Biochemist: A phenylalanine on a loop, with several arginines nearby, marks this site on a PRC-barrel domain-containing protein from Alphaproteobacteria.

The target is: MTDVMAKPHQLIASDRVEGTAVRRPNGDRIGHIERLMIDKVTGKVSYAILSFGGFLGMGTNLLPLPWARLTYNTRFEAYQLDIDDEELRHAPSFRADKDFDWGDRSQEAELHRYYGIPPYWGGF

The starting binder, a nanobody, is: QVQLQESGGGLVQAGGSLRLSCAVSGIIFSRWDMYWYRQAPGKQRELVAIIRTSGDTQYADSAKGRFTISRDNTKNTVYLQMDNLKPEDTAVYYCNAQDIYNEYWGQGTQVTVSS

Modelled complex:
């Protein structure tokens, strides 16, 4: 098999991350990335905000997802999230017409505990 | 009303070929990415192939080299050419259209590959 593509690279433009599908490992669509939450001091991505459950934008739920829970699937050019229905149903989320309280570190800590991802703060 | 109608399924011997079609109405077809999924008895549904609005294609490992997805924007139709079929390809094949917010499914067409 001949690979005629240029050298692979690991970069994606931030505006291309927004709108990229998030899929289960079997390829089923969960939703898409609505936006990123970037640590304004370090420049690291802390969360993806996953949009799911809406129809024509109505009733959309927003789910803050620690970046470490996503992997990029180069075969399907989509982010992959291995999450079952129960885990997704109970995940901390907010409606599109309301804001998550990013000023409350205890809410972020609970999110990291839910997903089993070490907090990004307190380590470098 | 959006409708996706698959056709071209059937019974074929191993090593044979089939061409699936999916006729699409109710959307501006050229603006939608098109997908083929399949679900074998007792197995989880899996994504098989993608064709983007750009014409770019992607395939699952199980399909690469044997299946070819294509589209005809003048006929509002997406195709799946399946060659060198194996019994493991036996499944209901579903056509699917997606944009950033929306997803539409066809009803499926049965493909059965006999040994």
């Amino acid at each position: 098999m001949t690979d005629v593509m240029a050298k692979p690279h690991q970069l994606i433009a931030s505006d291309r991350v927004e709108g990229t599908a998030v899929r289960r490992p079997n390829g089923d669509r969960i939703g898409h990335i609505e936006r990123l939450m970037i640590d304004k001091v370090t420049g690291k991505v802390s969360y993806a905000i996953l949009s799911f459950g809406g129809f024509l934008g109505m009733g959309t739920n927003l789910l803050p997802l620690p970046w470490a829970r996503l992997t990029y699937n180069t075969r399907f050019e989509a982010y992959q999230l291995d999450i079952d229905d129960e885990e997704l149903r109970h995940a901390p989320s907010f409606r599109a017409d309301k804001d998550f309280d990013w000023g409350d570190r205890s809410q972020e800590a609970e999110l990291h505990r839910y997903y089993g991802i070490p907090p990004y703060w307190g380590g470098f | 009303q959006v409708q996706l109608q698959e056709s071209g399924g059937g019974l074929v011997q191993a090593g044979g070929s089939l061409r699936l079609s999916c006729a699409v109405s109710g959307i501006i077809f050229s603006r939608w990415d098109m997908y083929w999924y399949r679900q074998a008895p007792g197995k989880q549904r899996e994504l098989v192939a993608i064709i983007r609005t750009s014409g770019d294609t992607q395939y699952a490992d199980s399909a690469k080299g044997r299946f070819t997805i294509s589209r005809d924007n003048t006929k509002n139709t997406v195709y799946l050419q399946m060659d060198n079929l194996k019994p493991e390809d036996t499944a209901v094949y579903y056509c699917n259209a997606q944009d950033i917010y929306n997803e539409y499914w066809g009803q499926g067409t049965q493909v059965t590959v006999s040994s």

How do they meet?

Structural biologist: These structures and binding effects are computed, not measured, and may be mistaken. Numbering runs sequentially along each chain, with no antibody scheme. The binder's framework meets target Asn26 to Asp28, CDR2 covers that phenylalanine, target Phe76, and CDR3 reaches target Arg23, Arg29 and His32.

Biochemist: Binder Tyr35 hydrogen-bonds to target Arg23, Ile100 rests against target Gly19 and His32, and Asn102 grazes target Phe55 and Leu56. True or false: Tyr35→Asp, Ile100→Tyr and Asn102→Ile together weaken predicted binding.

Structural biologist: True, and greatly. No reliable pose emerges, so contacts cannot show which mutation is responsible.

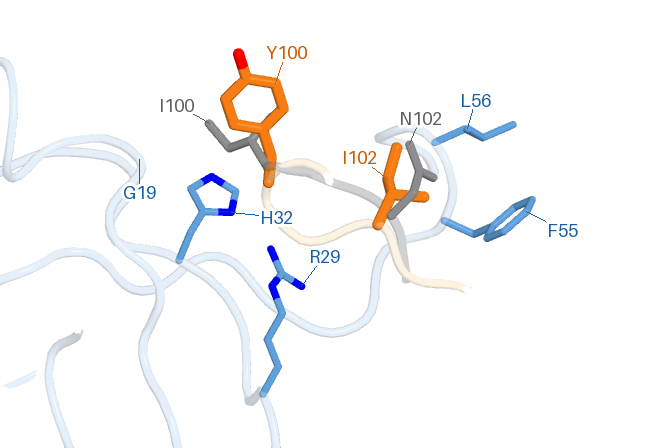
Ile100→Tyr and Asn102→Ile are overlaid on the parent's pose, with old side chains gray, new ones orange, and target Gly19, His32 and Phe55 blue. Dashes in these pictures mark polar contacts in a single prediction; a bond that most other predictions lack is treated as absent in the text.

Biochemist: Binder Ile28 has no lasting contact, Gln58 leans on target Arg75, and Gln98 hydrogen-bonds to target Arg23. Do Ile28→Thr, Gln58→Asn and Gln98→Glu make a better or a worse binder?

Structural biologist: Neither; the prediction stays comparable, so the variant is set aside. Asn58 hydrogen-bonds to target Arg75's backbone, Glu98 forms salt bridges with target Arg23 and Arg29, and binder Arg52 pairs with target Glu77. The cost of stripping water from these charges may offset their attraction.

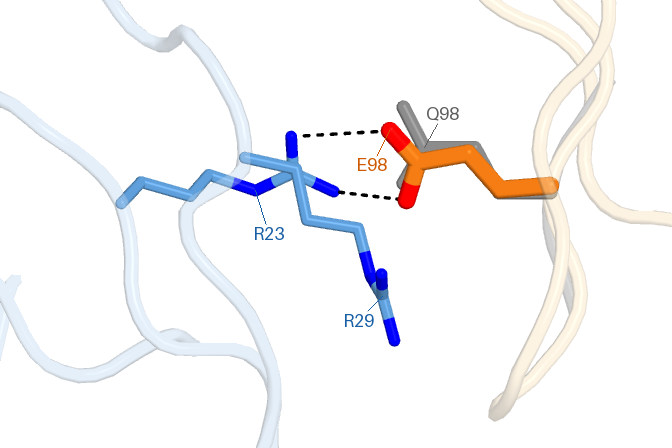
Gln98→Glu is shown with target Arg23 and Arg29.

Biochemist: Binder Ile28, Met34 and Asp56 make no steady target contact. Is binding lower or higher after Ile28→Thr, Met34→Tyr and Asp56→Arg?

Structural biologist: Higher, as modelled, and this becomes the parent sequence. Only Arg56 gains a contact, a salt bridge with target Glu77. Replacing a negative charge with a positive one near that glutamate plausibly helps, though the mutation is not isolated.

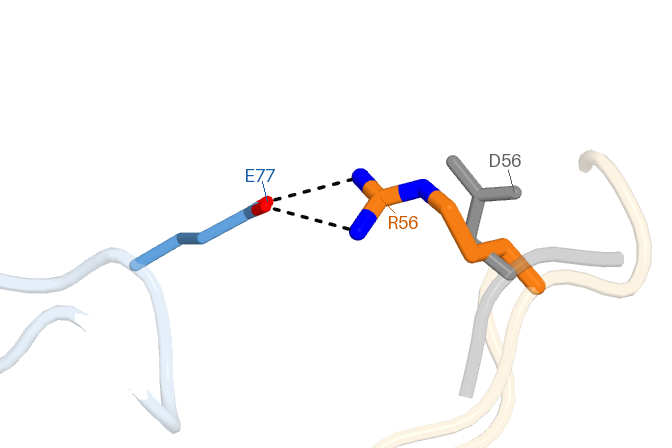
Asp56→Arg is shown with target Glu77.

Biochemist: Gln58, in the binder's CDR2, now hydrogen-bonds to target Glu77. True or false: with Gln58→Leu, it no longer binds as well as the parent sequence.

Structural biologist: False; it is predicted to bind better, and Leu58 is kept. The leucine lies against target Phe76 and Glu77, binder Ala60 also reaches that ring, and binder Arg52 gains a salt bridge to the glutamate. Burying the phenylalanine probably outweighs the lost hydrogen bond.

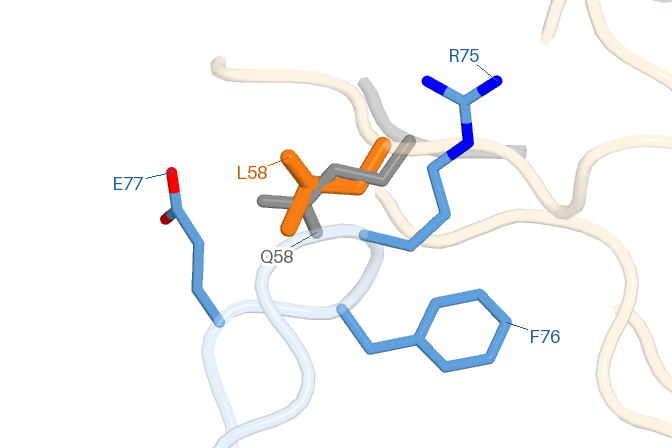
Gln58→Leu appears beside target Arg75, Phe76 and Glu77.

Biochemist: Binder Arg56 pairs with target Glu77, Leu58 covers target Phe76, and Ile100 touches target Gly19 and His32. Pick the word for binding with Arg56→Tyr, Leu58→Val and Ile100→Val: stronger or weaker?

Structural biologist: Far weaker in the prediction, with no dependable pose. Losing a salt bridge while shortening two hydrophobic side chains may remove too much at once.

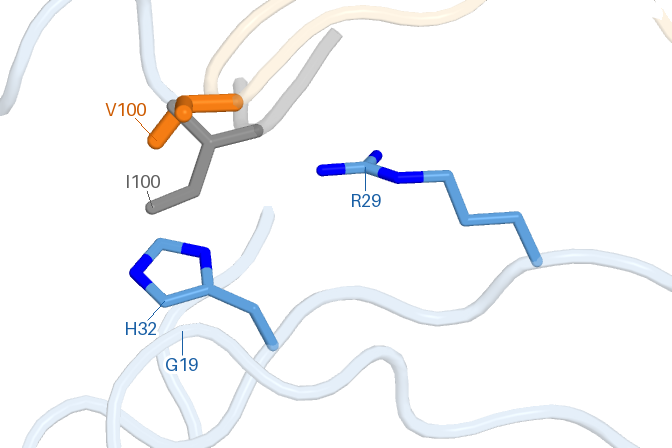
Ile100→Val is overlaid on the parent's pose near target Gly19, Arg29 and His32.

Biochemist: Binder Ile50 touches target Phe76, Arg56 bridges to target Glu77, and Tyr101 lies against target His32 and Leu56. Good or bad for binding: Ile50→Arg, Arg56→Gly and Tyr101→Arg?

Structural biologist: Very bad, by prediction, and the binder's placement is uncertain. Two packing residues become positive charges at an arginine-rich site, which could be costly, as could the missing salt bridge.

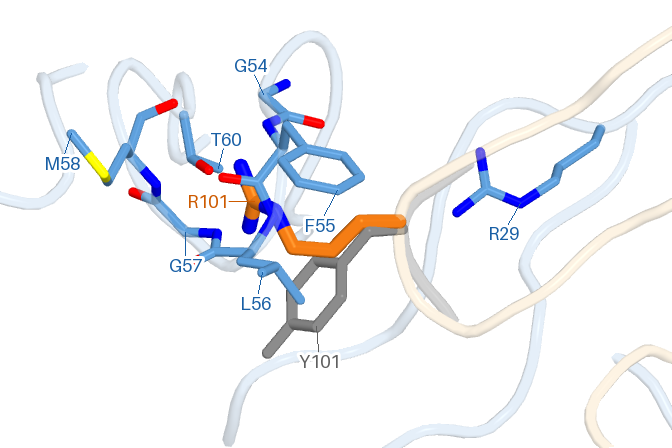
Tyr101→Arg is overlaid on the parent's pose near target Arg29, Phe55 and Leu56.

Biochemist: Take binder Ile50 alone, against target Phe76. True or false: Ile50→Phe makes a weaker binder.

Structural biologist: True; computed binding falls steeply. Phe50 still touches target Phe76, but binder Leu58 and Arg52 lose their hold on that residue, and binder Tyr37 parts from target Asp28. The larger ring probably crowds a snug fit.

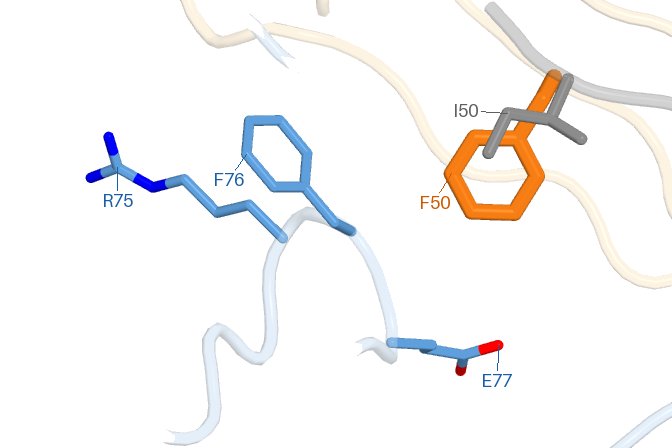
Ile50→Phe appears with target Arg75, Phe76 and Glu77.

Biochemist: Binder Tyr35 bonds to target Arg23, Ile50 meets target Phe76, and Tyr59 skims target Arg75 and Phe76. Is the binder better or worse with Tyr35→Lys, Ile50→Arg and Tyr59→Asp?

Structural biologist: It is expected to be much worse, and no convincing complex appears. Lys35 might repel target Arg23, and Arg50 would put a bulky charge into hydrophobic packing, but neither is tested alone.

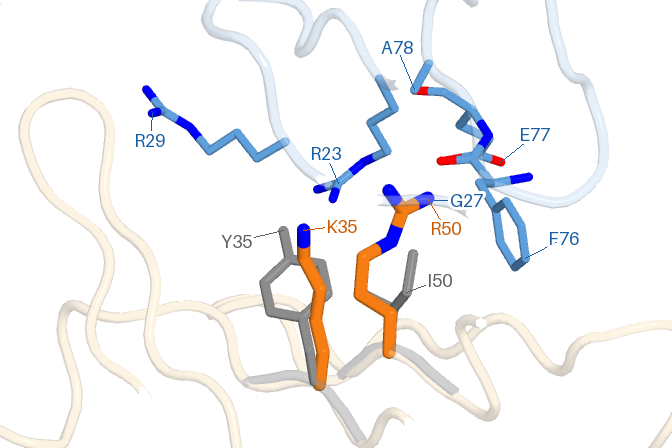
Ile50→Arg and Tyr35→Lys are overlaid on the parent's pose near target Arg23 and Phe76.

Biochemist: Binder Arg56, Leu58 and Ile100 contact target Glu77, Phe76 and His32, respectively. Is binding lower or higher after Arg56→Ser, Leu58→Gln and Ile100→Arg?

Structural biologist: Predicted binding is far lower, without a trustworthy pose. Giving up both a salt bridge and hydrophobic cover in CDR2 is a possible cause.

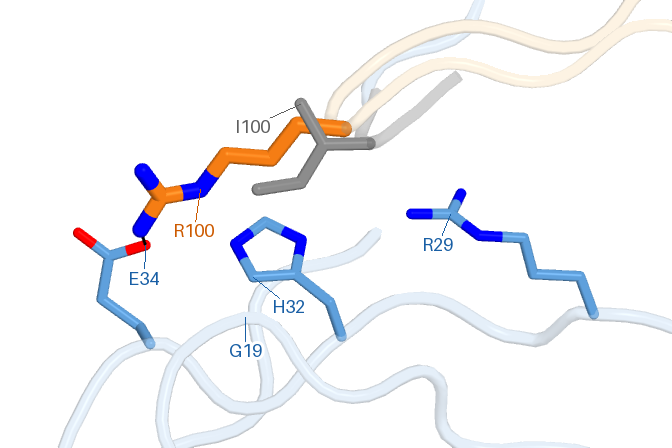
Ile100→Arg is shown with target Gly19, Arg29, His32 and Glu34.

Biochemist: Binder Tyr35 bonds to target Arg23, Leu58 covers target Phe76, and Asn102 now rests on target Phe55. True or false: with Tyr35→Phe, Leu58→Met and Asn102→Thr, binding falls short of the parent sequence.

Structural biologist: True; it is modelled to bind less well. Phe35 keeps its packing without the hydrogen bond, Met58 retains leucine's partners, and Thr102 makes only glancing contact. Binder Ala60 leaves target Phe76, while binder Arg52 loses its salt bridge and approaches target Arg23, a like charge. Any of these could contribute.

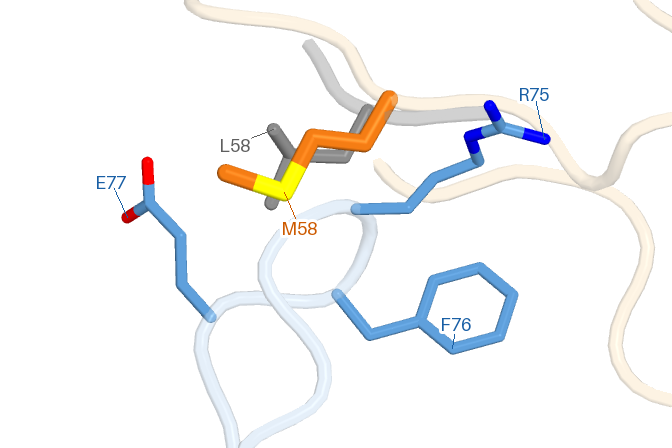
Leu58→Met appears beside target Arg75, Phe76 and Glu77.

Biochemist: Binder Arg52 hydrogen-bonds to target Phe76's backbone and pairs with target Glu77. Good or bad for binding: Arg52→Thr?

Structural biologist: Bad, the prediction says. Thr52 holds no steady contact, presumably because it lacks arginine's reach and charge.

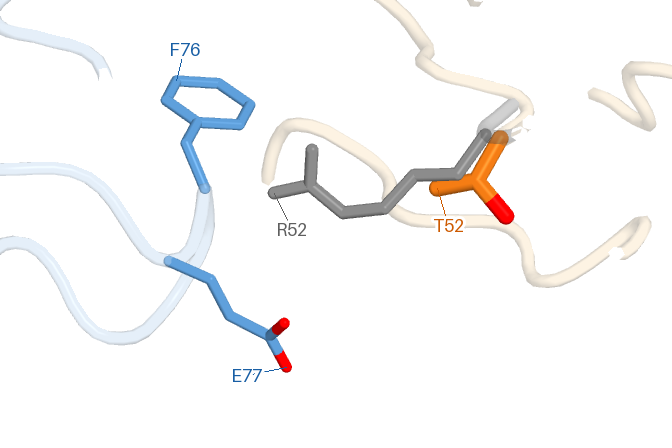
Arg52→Thr is shown with target Phe76 and Glu77.

Biochemist: Binder Tyr35 and Gln98 both hydrogen-bond to target Arg23, while Thr53 has no stable partner. True or false: Tyr35→Pro, Thr53→Ser and Gln98→Glu weaken binding.

Structural biologist: False; predicted binding strengthens, and all three enter the parent sequence. Pro35 and Ser53 make no lasting contact, but Glu98 forms a salt bridge with target Arg23. Binder Leu47 now touches that arginine too, and binder Arg52 bonds to target Glu77's backbone. The earlier Glu98 variant shows no gain, so removing the tyrosine may let the partners settle differently, though the credit cannot be divided.

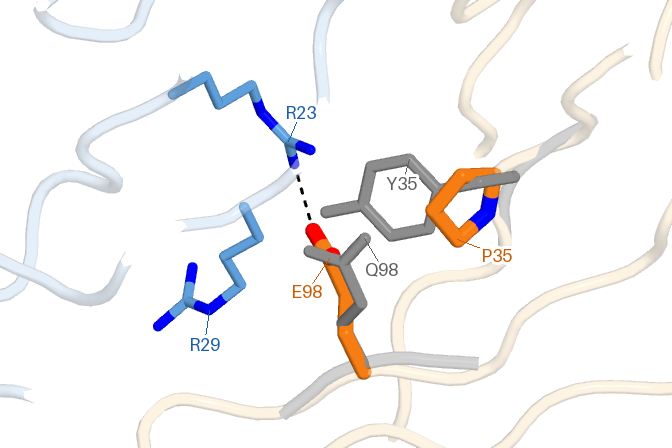
Gln98→Glu and Tyr35→Pro appear with target Arg23 and Arg29.

Biochemist: In the binder's CDR1, Arg31, Tyr34 and Pro35 lack steady target contacts. Is binding lower or higher after Arg31→Ser, Tyr34→Met and Pro35→Tyr?

Structural biologist: Lower, as computed. Tyr35 regains its bond to target Arg23 and binder Glu98 adds a bridge to target Arg29, yet binder Arg52 and Arg56 each lose a contact with target Glu77. CDR1 may therefore influence how CDR2 sits.

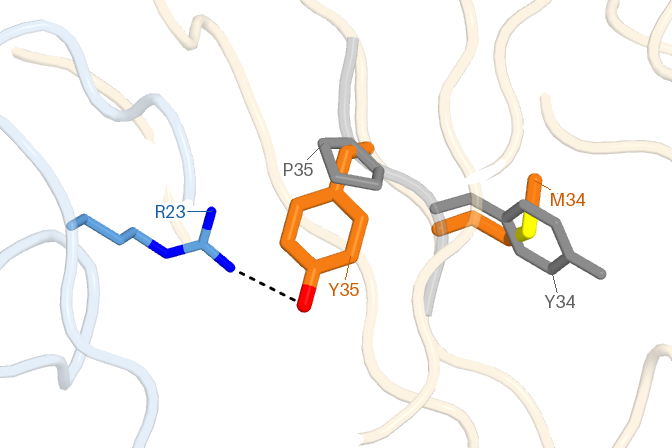
Pro35→Tyr and Tyr34→Met are shown with target Arg23.

Biochemist: Binder Tyr59 brushes target Arg75 and Phe76, Ile100 touches target His32, and Tyr101 lies across target His32, Leu56 and Gly57. True or false: with Tyr59→Glu, Ile100→Gln and Tyr101→Leu, binding no longer matches the parent sequence.

Structural biologist: True; it is expected to bind less well. Glu59 stays peripheral, Gln100 keeps only a backbone bond to target Arg29, and Leu101 scarcely reaches target Gly54. Losing the grip on target His32 is a likely explanation.

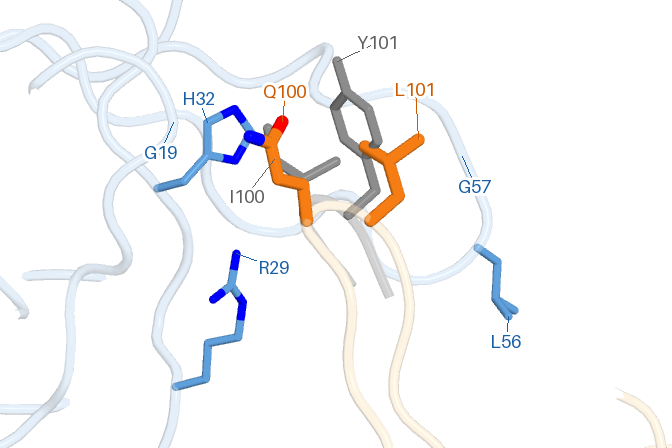
Ile100→Gln and Tyr101→Leu appear near target Arg29, His32, Leu56 and Gly57.

Biochemist: Binder Glu103 just grazes target Arg29. Pick the word for the Glu103→Gln variant's binding: stronger or weaker?

Structural biologist: Neither; the predictions are about equal, and the parent sequence stays. Gln103 settles against target Arg29, which also pairs with binder Glu98, perhaps compensating for the charge removed.

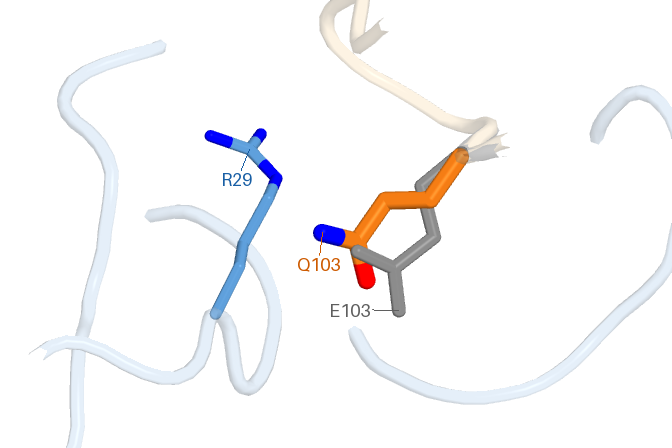
Glu103→Gln is shown with target Arg29.

Biochemist: Binder Ile100 rests on target His32, and its backbone hydrogen-bonds to target Arg29 and His32. Good or bad for binding: Ile100→Arg?

Structural biologist: Neither, as modelled, so it is not adopted. Arg100 preserves those contacts, its long stem probably standing in for isoleucine, and binder Glu98 again bridges to target Arg29. This suggests the earlier Arg100 variant suffers from its CDR2 mutations, although the parent sequences differ.

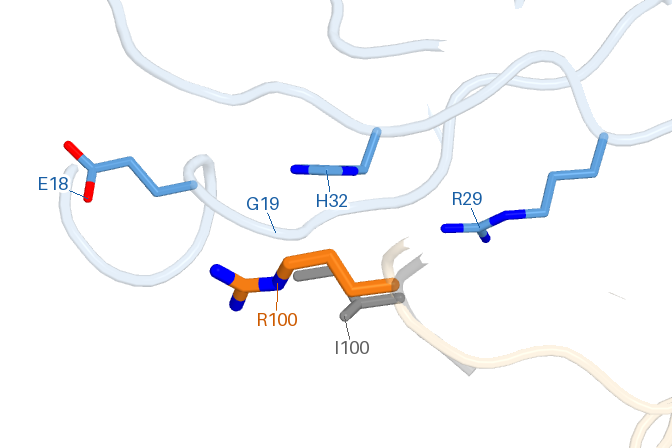
Ile100→Arg appears with target Glu18, Gly19, Arg29 and His32.

Biochemist: Which design comes out best overall?

Structural biologist: The one carrying Ile28→Thr, Met34→Tyr, Tyr35→Pro, Thr53→Ser, Asp56→Arg, Gln58→Leu and Gln98→Glu. It is predicted to bind far better than the start, with a confidently modelled interface.

Its sequence is: QVQLQESGGGLVQAGGSLRLSCAVSGITFSRWDYPWYRQAPGKQRELVAIIRSSGRTLYADSAKGRFTISRDNTKNTVYLQMDNLKPEDTAVYYCNAEDIYNEYWGQGTQVTVSS

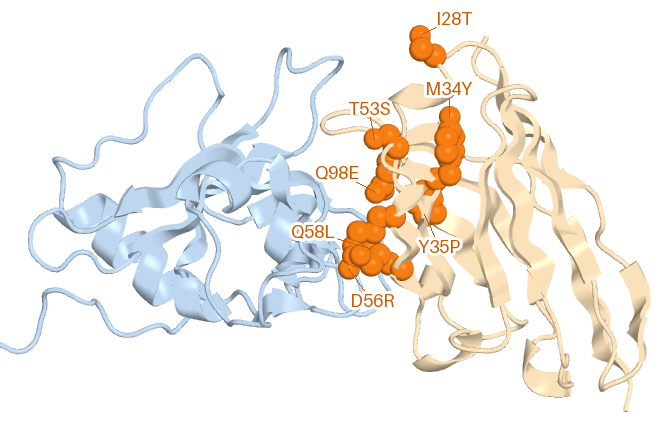
The whole final complex shows the target in pale blue and the binder in pale orange, with side chains that differ from the start as orange spheres.

Biochemist: What does this target want from a binder?

Structural biologist: The predictions favor medium-sized hydrophobic side chains, binder Leu47, Ile50 and Leu58, around target Phe76, and long positive ones, Arg52 and Arg56, beside target Glu77. Single mutations support the choices at 50, 52 and 58 most directly. Acidic Glu98 suits target Arg23, at least alongside Pro35 and Ser53. Aromatic Tyr101 and position 100, either isoleucine or arginine, hold target His32. In the binder's framework, Tyr37, Gln44 and Arg45 engage target Asn26 to Asp28, and Asp61 pairs with target Arg75, though no variant tests them.

The predictions argue against extra bulk at 50 and a short neutral residue at 52. Less certainly, because the mutations come in groups, they disfavor a charge at 35 and the loss of Arg56 or Tyr101.